# Editing a nanobody against a putative RelE protein

The target was a putative RelE protein from Nitrososphaera, or possibly one domain of it.

Target sequence: MTFEIRWTESSFNKLQKLDFLTQTRIIEKLDEAASDPFLVAKKLTGVNLYSIRIGDYRVIVSIEKNKMIVFVIDLGHRSKIYKKL

The site lay mainly on helices between target Glu9 and Ser35, with Ile5 and Trp7 on a neighboring strand. It mixed hydrophobic side chains, such as Phe12, Phe20 and Ile27, with polar and acidic ones, such as Gln16, Gln23 and Asp31.

The binder was a nanobody of 115 residues, numbered sequentially along the chain rather than by an antibody convention.

Starting design: QVQLQESGGGLVQAGGSLRLSCAASGSISSKSMWTWYRQAPGKQREWVATMNSDGRAPYASSVEGRFTLSRDNAKNTVYLQMNSLKPEDTAVYYCNLLDRRGNYWGQGTQVTVSS

Computed backbone of the complex, before any changes:
Amino acid sequence: MTFEIRWTESSFNKLQKLDFLTQTRIIEKLDEAASDPFLVAKKLTGVNLYSIRIGDYRVIVSIEKNKMIVFVIDLGHRSKIYKKL
Amino acid sequence: QVQLQESGGGLVQAGGSLRLSCAASGSISSKSMWTWYRQAPGKQREWVATMNSDGRAPYASSVEGRFTLSRDNAKNTVYLQMNSLKPEDTAVYYCNLLDRRGNYWGQGTQVTVSS
């Protein structure tokens, strides 16, 4: 049993604007997370969201355990991503 | 559910050309990313080229100038035009499609370039 990875339109557009190496690293990390997202995702304080680290990038997800879905909400460089939270 | 079918592989002499196709069945988003990879026997899978939904198409340095991506959205198909083929291009070529709902792989098509 693995989680499905789904994306908001905004987060998928952001992925596509990144350079290929960064895109690949994020996609590979999310495929790893699909087996057990709670092993790689860190719960964020004060919100029901999680952060997955890929080098200097962070991927913000919601995890719907009962539906087996990891939903990518946002992504960006660590220096910018937490300003929105 | 999306399924991918590659075609157009075969045997060609060095300097020749082939056109690979990857057709998707099912409903796909126009915002999909299409990628070609290749894998020679005993080697790790190698990225070849990606078509982003905005039309940008980066290529691996080993194929830039020789390979060209294109797509036909009406047919849900991407093409890899391979010119000036070299024996080093011999591999199984895999098509990959990523959209908001999934990450899909084809079964591969063999390309063999004889010297």

All structures and binding outcomes here came from calculation, not experiment. Each candidate was made from the working design, meaning the best so far, and compared with it.

In the starting model, binder Met33 in CDR1 rested against target Phe12 and Gln16. The CDR2 loop made hydrogen bonds to target Gln16 and Gln23, and framework Trp47 lay on target Phe20. In CDR3, Leu98 met target Phe12 and Ile27, while Arg100 hydrogen-bonded to the backbone of target Trp7.

## Met33 to Gly, Ser53 to His and Leu98 to Ile

The first candidate combined Met33 to Gly, Ser53 to His and Leu98 to Ile, and predicted affinity decreased sharply. The calculation could not place it reliably on the target.

Binder Met33 and Leu98 had both leaned on target Phe12, and binder Ser53 in CDR2 had hydrogen-bonded to target Gln16. Glycine removes a side chain, histidine needs more room than serine, and isoleucine branches closer to the backbone than leucine. Any of these could have contributed.

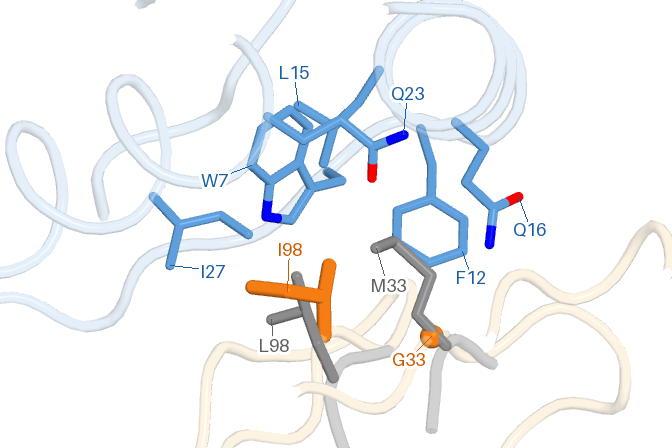
Binder Leu98 to Ile and Met33 to Gly near target Trp7, Phe12, Gln16 and Ile27, with old side chains in gray, new ones in orange and target residues in blue. Here and below, any dashes link polar atoms that lie close in one sampled model; only those that persist from model to model count as bonds in the text.

## Leu98 to Trp

Changing Leu98 to Trp in CDR3 was disfavored by the calculation. Leucine had fitted against target Phe12 and Ile27, whereas the tryptophan candidate had no dependable pose. Both side chains are hydrophobic, so the rigid indole ring may simply have been too large for the space.

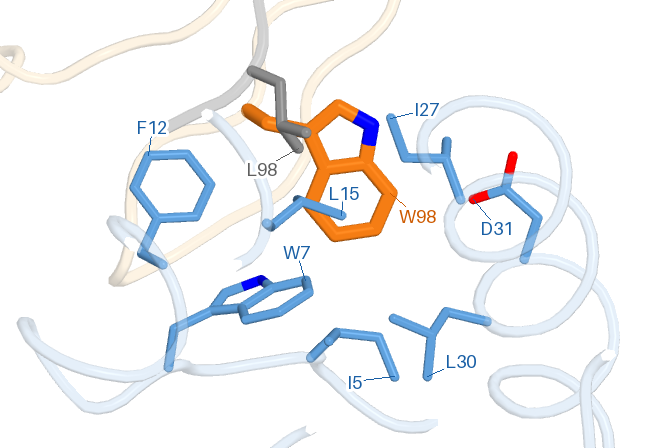
Binder Leu98 to Trp near target Trp7, Phe12, Ile27 and Asp31.

## Gly102 to Gln

With Gly102 to Gln, also in CDR3, predicted affinity decreased. The glycine had only grazed target Ile5, and the candidate's position on the target was uncertain. Glycine permits backbone shapes that other residues adopt poorly, so glutamine may have strained the loop or crowded the target strand.

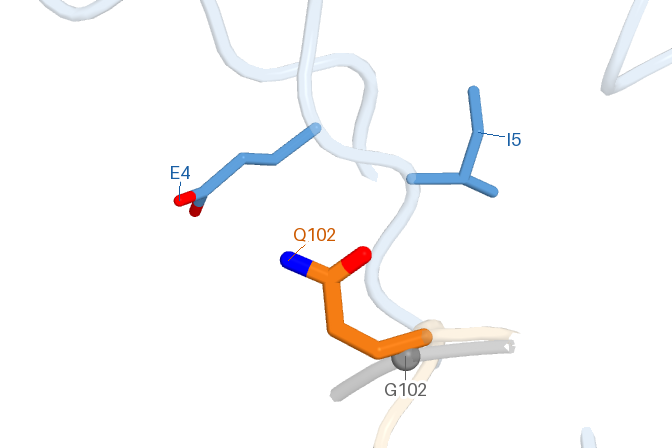
Binder Gly102 to Gln near target Glu4 and Ile5, with the candidate laid onto the earlier design's pose.

## Pro58 to Ala

The calculation favored Pro58 to Ala in CDR2, and this candidate became the working design. Proline had made no lasting contact, but alanine settled against target Phe20. Binder Thr50 and Asn52 also came to rest on that ring, and binder Trp47 reached target Thr24, although Asn52 gave up its hydrogen bond to target Gln23.

Removing proline's backbone constraint plausibly let this region fit more closely around Phe20. A small edit could thus alter contacts well beyond its own side chain.

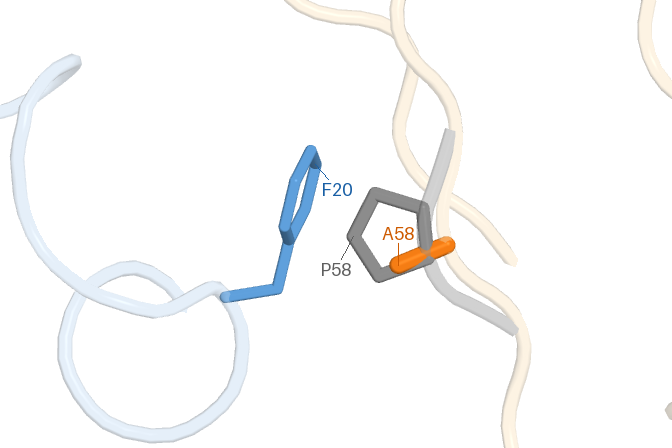
Binder Pro58 to Ala beside target Phe20, with the old binder laid onto the new pose.

## Met33 to Tyr, Asn52 to Ser and Ala57 to Ile

Met33 to Tyr, Asn52 to Ser and Ala57 to Ile together produced a large increase in predicted affinity. All three were carried forward.

Binder Tyr33 kept methionine's contacts with target Phe12 and Gln16, extended to Leu15, Gln23 and Ile27, and hydrogen-bonded to Gln23. Tyrosine suits such a mixed surface because it offers a broad ring with a polar tip. In CDR2, Ser52 lay on target Phe20 as asparagine had, and Ile57, like alanine, only brushed it.

The pose also shifted. Binder Lys31 now rested on target Gln16, and framework Tyr37 and Trp47 reached target Asp31 and Glu28, respectively. Binder Ser53 lost its hydrogen bonds to Gln16, and Thr50 left Phe20. Tyr33 showed the clearest local change, but the gain belonged to the three edits as a group.

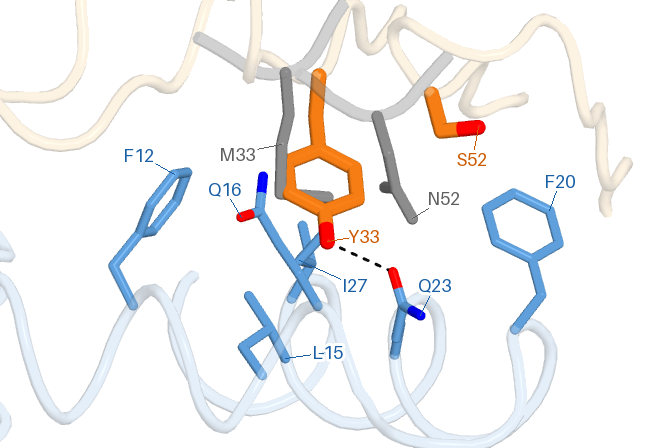
Binder Met33 to Tyr and Asn52 to Ser with target Phe12, Leu15, Gln16, Phe20, Gln23 and Ile27.

## Trp34 to Leu

Predicted affinity increased with Trp34 to Leu in CDR1, and the edit joined the working design. Neither side chain touched the target consistently, so the contacts did not explain the gain. An indirect effect on the neighboring binder Tyr33 was one possibility.

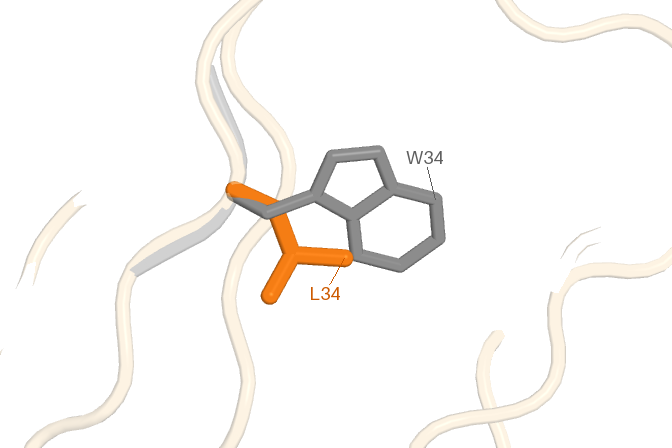
Binder Trp34 to Leu, with no target residue near enough to draw.

## Arg101 to Tyr

Arg101 to Tyr in CDR3 left predicted affinity essentially unchanged and was not kept. Neither residue had a stable partner on the target, which probably explained why trading a positive charge for an aromatic ring mattered so little.

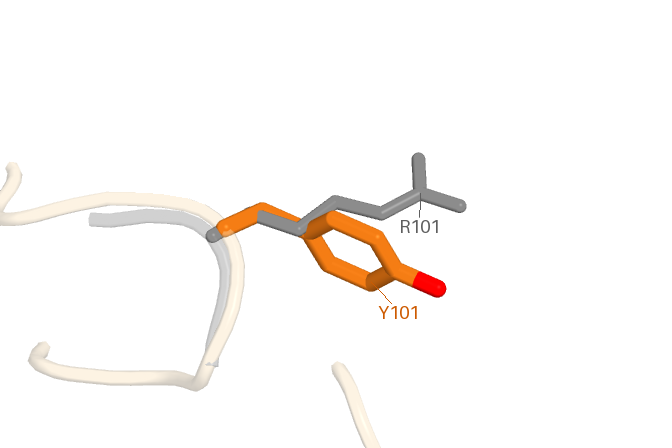
Binder Arg101 to Tyr, with no target residue within drawing range.

## Arg100 to Val

The calculation was indifferent to Arg100 to Val, so arginine stayed. By this stage, binder Arg100 no longer made its original hydrogen bonds and simply lay against target Phe12. Valine preserved that contact and added one with target Glu9, while binder Leu98 lost touch with target Trp7. Nonpolar contact at position 100 apparently served about as well without the charge.

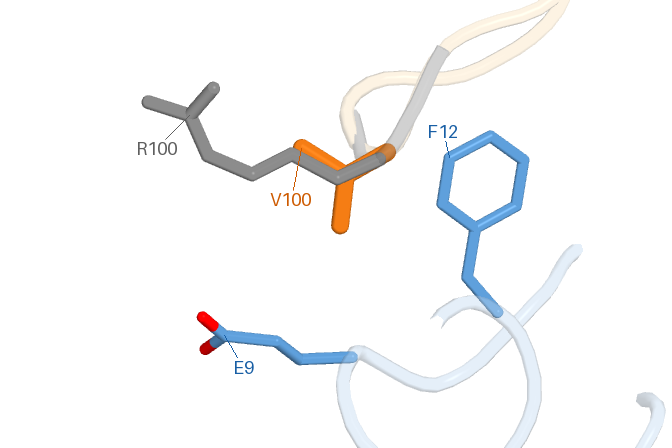
Binder Arg100 to Val beside target Glu9 and Phe12.

## Tyr33 to Trp, Ser52 to Asn and Arg56 to Leu

A candidate carrying Tyr33 to Trp, Ser52 to Asn and Arg56 to Leu was strongly disfavored by the calculation. No reliable binding arrangement emerged.

In the working design, binder Tyr33 spanned the surface from target Phe12 to Ile27, while Ser52 and Arg56 in CDR2 both met target Phe20. The edits disturbed both regions at once, so this candidate alone could not show which mattered more.

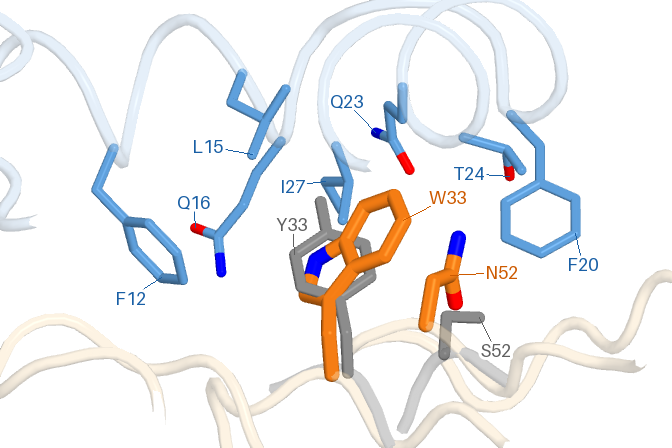
Binder Tyr33 to Trp and Ser52 to Asn near target Phe12, Gln16, Phe20, Gln23 and Ile27.

## Tyr33 to Asn, Thr50 to Asn and Arg100 to Gly

Combining Tyr33 to Asn, Thr50 to Asn and Arg100 to Gly decreased predicted affinity steeply and left the pose unresolved. Asparagine could not be expected to cover the surface that tyrosine's ring had. Binder Thr50 in CDR2, which had rested on target Thr24, became more polar, and Gly100 had no side chain to offer target Phe12. A loss of nonpolar contact was a reasonable inference, though no single edit could be blamed.

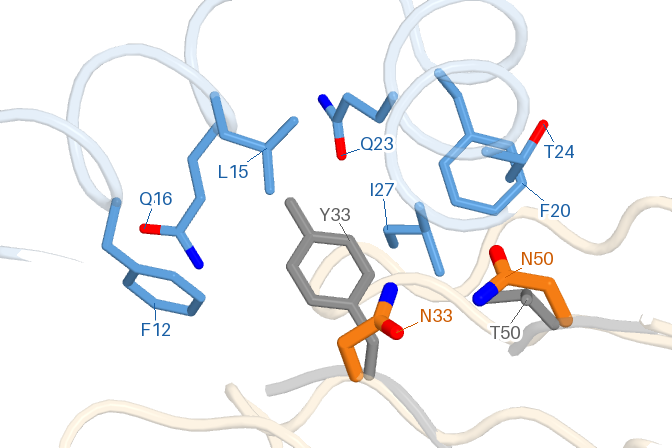
Binder Tyr33 to Asn and Thr50 to Asn near target Phe12, Phe20, Gln23 and Thr24, with the candidate laid onto the earlier design's pose.

## Arg56 to Glu

On its own, Arg56 to Glu decreased predicted affinity. Glutamate still lay against target Phe20, but contacts changed elsewhere. Framework Gln44 lost its hydrogen bonds to target Ser35 and the backbone of Glu32, and binder Ala58 moved from target Thr24 to Phe20. Binder Tyr33 also reached Phe20, and Trp105 reached target Asp31.

The charge reversal may have nudged the binder into a less favorable seating, one that the added contacts did not make up for.

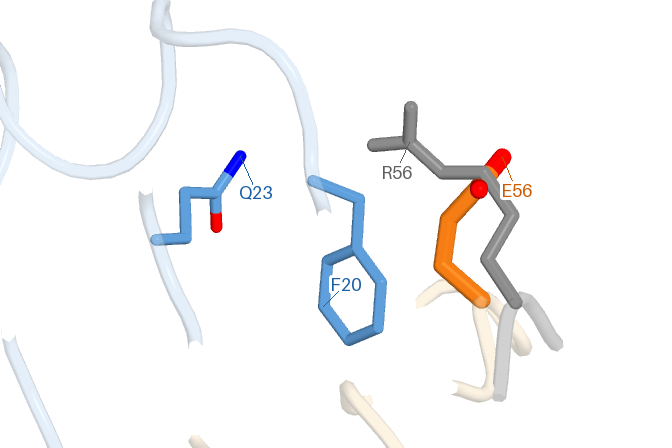
Binder Arg56 to Glu beside target Phe20 and Gln23.

## Leu98 to Glu

Leu98 to Glu brought a large decrease in predicted affinity. Leucine had nestled among target Trp7, Phe12 and Ile27. Glutamate hydrogen-bonded to Trp7 but gave up that hydrophobic packing and put a negative charge close to target Asp31.

The salt bridge between framework Arg45 and Asp31 disappeared, as did the hydrogen bonds from binder Gln44. Binder Tyr37 gained a hydrogen bond to Asp31, and Tyr33 and Ala58 reached target Phe20. These gains apparently could not offset placing a carboxylate in a greasy patch beside another carboxylate.

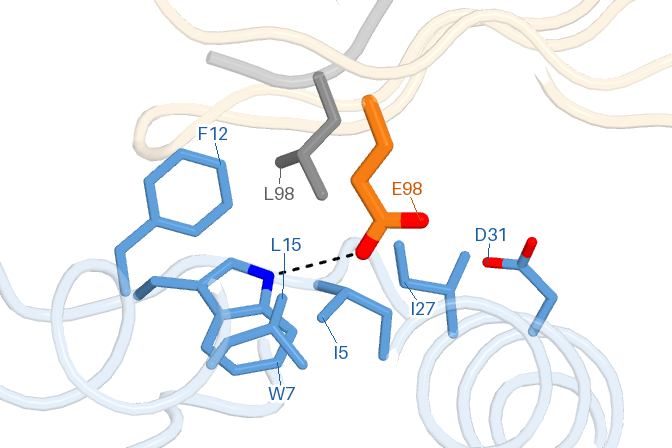
Binder Leu98 to Glu among target Trp7, Phe12, Ile27 and Asp31.

## Tyr33 to Trp

Made alone, Tyr33 to Trp was heavily disfavored by the calculation, and the candidate found no convincing pose. Tryptophan is bulkier and lacks the hydroxyl suited to bonding with target Gln23, so the site seemed to need a particular shape rather than any aromatic ring. This edit was also sufficient to account for the large predicted loss in the earlier combination containing it.

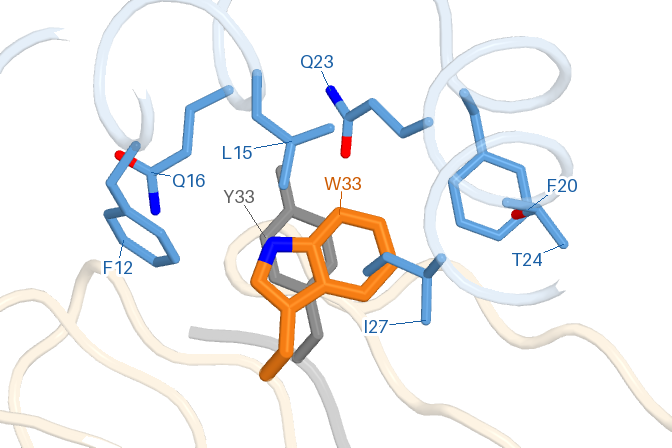
Binder Tyr33 to Trp near target Phe12, Leu15, Gln16, Gln23 and Ile27.

## Ser32 to Tyr

Predicted affinity held about level with Ser32 to Tyr in CDR1, and the edit was set aside. Serine had only skimmed target Gln16, and tyrosine made no persistent contact, although binder Ala58 picked up target Phe20. The ring presumably pointed away from the interface.

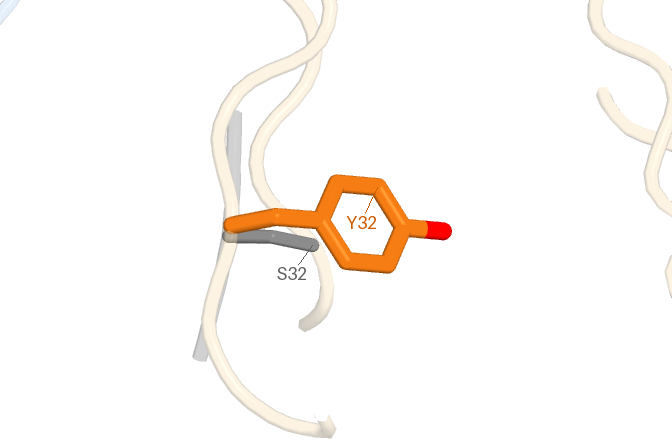
Binder Ser32 to Tyr, with no target residue close enough to show.

## Arg56 to Glu, Leu98 to Ile and Arg100 to Val

Together, Arg56 to Glu, Leu98 to Ile and Arg100 to Val made little difference to predicted affinity, and the working design stood.

Binder Glu56 stayed on target Phe20. Ile98 retained target Phe12 but not Trp7 or Ile27, and Val100 touched target Glu9 instead of Phe12. Elsewhere, binder Arg101 made a backbone hydrogen bond to target Arg6, Asn103 met target Glu4 and Ala58 met Phe20, while Gln44 lost its bond to target Ser35.

The new strand contacts may have balanced the losses. Since Arg56 to Glu had been disfavored alone, its effect evidently depended on the accompanying edits.

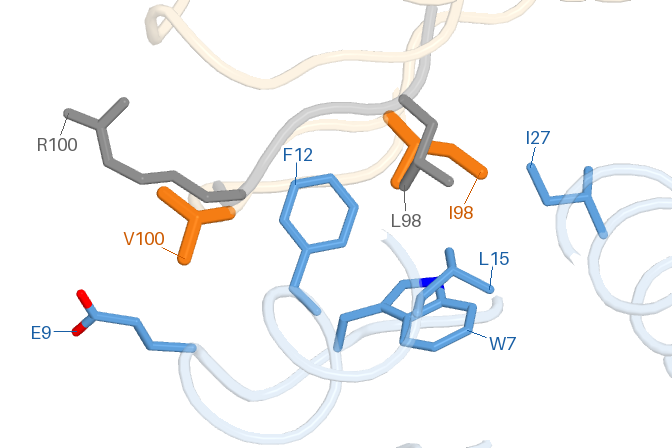
Binder Leu98 to Ile and Arg100 to Val near target Trp7, Glu9, Phe12 and Ile27.

## Ser29 to Ala

The calculation neither favored nor disfavored Ser29 to Ala in CDR1, and it was not retained. Neither residue engaged the target steadily, so the serine hydroxyl appeared to add little there.

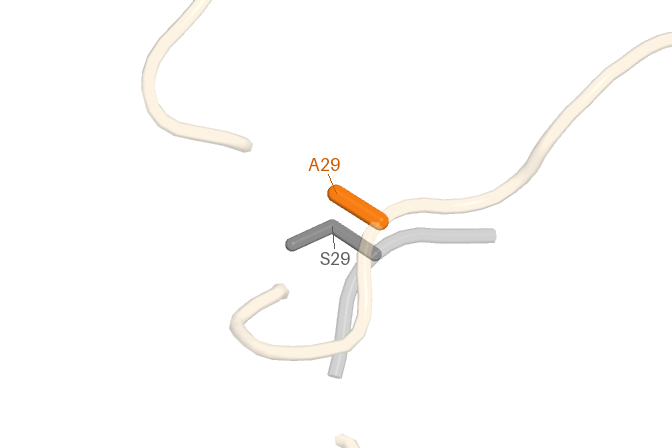
Binder Ser29 to Ala, with no target residue near enough to appear.

## The final design

The best design overall carried Met33 to Tyr, Trp34 to Leu, Asn52 to Ser, Ala57 to Ile and Pro58 to Ala. Its predicted affinity was far above that of the start, and its interface was modelled with confidence.

Final design: QVQLQESGGGLVQAGGSLRLSCAASGSISSKSYLTWYRQAPGKQREWVATMSSDGRIAYASSVEGRFTLSRDNAKNTVYLQMNSLKPEDTAVYYCNLLDRRGNYWGQGTQVTVSS

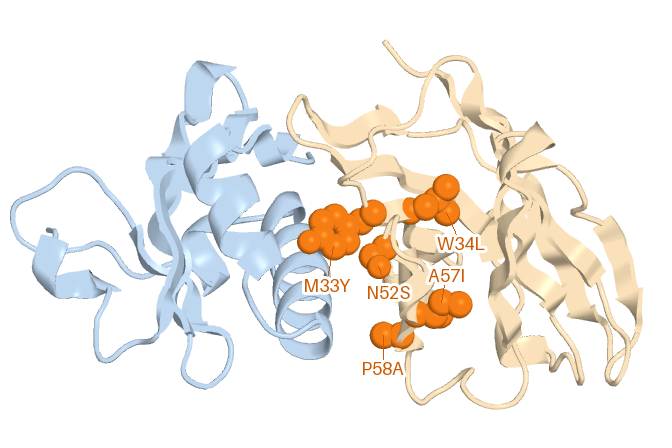
The whole final complex, with the target in pale blue, the binder in pale orange and side chains that differ from the start as orange spheres.

## What this target wants from a binder

The predictions favored well-fitted cover over the hydrophobic patch around target Phe12 and Ile27. At binder position 33, that meant tyrosine, which also hydrogen-bonded to target Gln23. At position 98, it meant a medium-sized aliphatic side chain: leucine reached target Trp7, Phe12 and Ile27, and isoleucine was tolerated in one combination.

Around target Phe20 and Thr24, the favored arrangement used small residues at binder positions 50, 52 and 58, alongside Arg56 and Trp47. The framework supplied modelled polar contacts, with Arg45 pairing with target Asp31 and Gln44 bonding to target Glu32 and Ser35. Leucine was preferred to tryptophan at binder position 34 despite making no steady contact, while positions 29, 32, 100 and 101 accepted the single edits tried.

The calculations argued against tryptophan at binder position 33 or 98, glutamine in place of Gly102, and glutamate at 56 on its own. They also weighed heavily against a negative charge at position 98, next to target Asp31.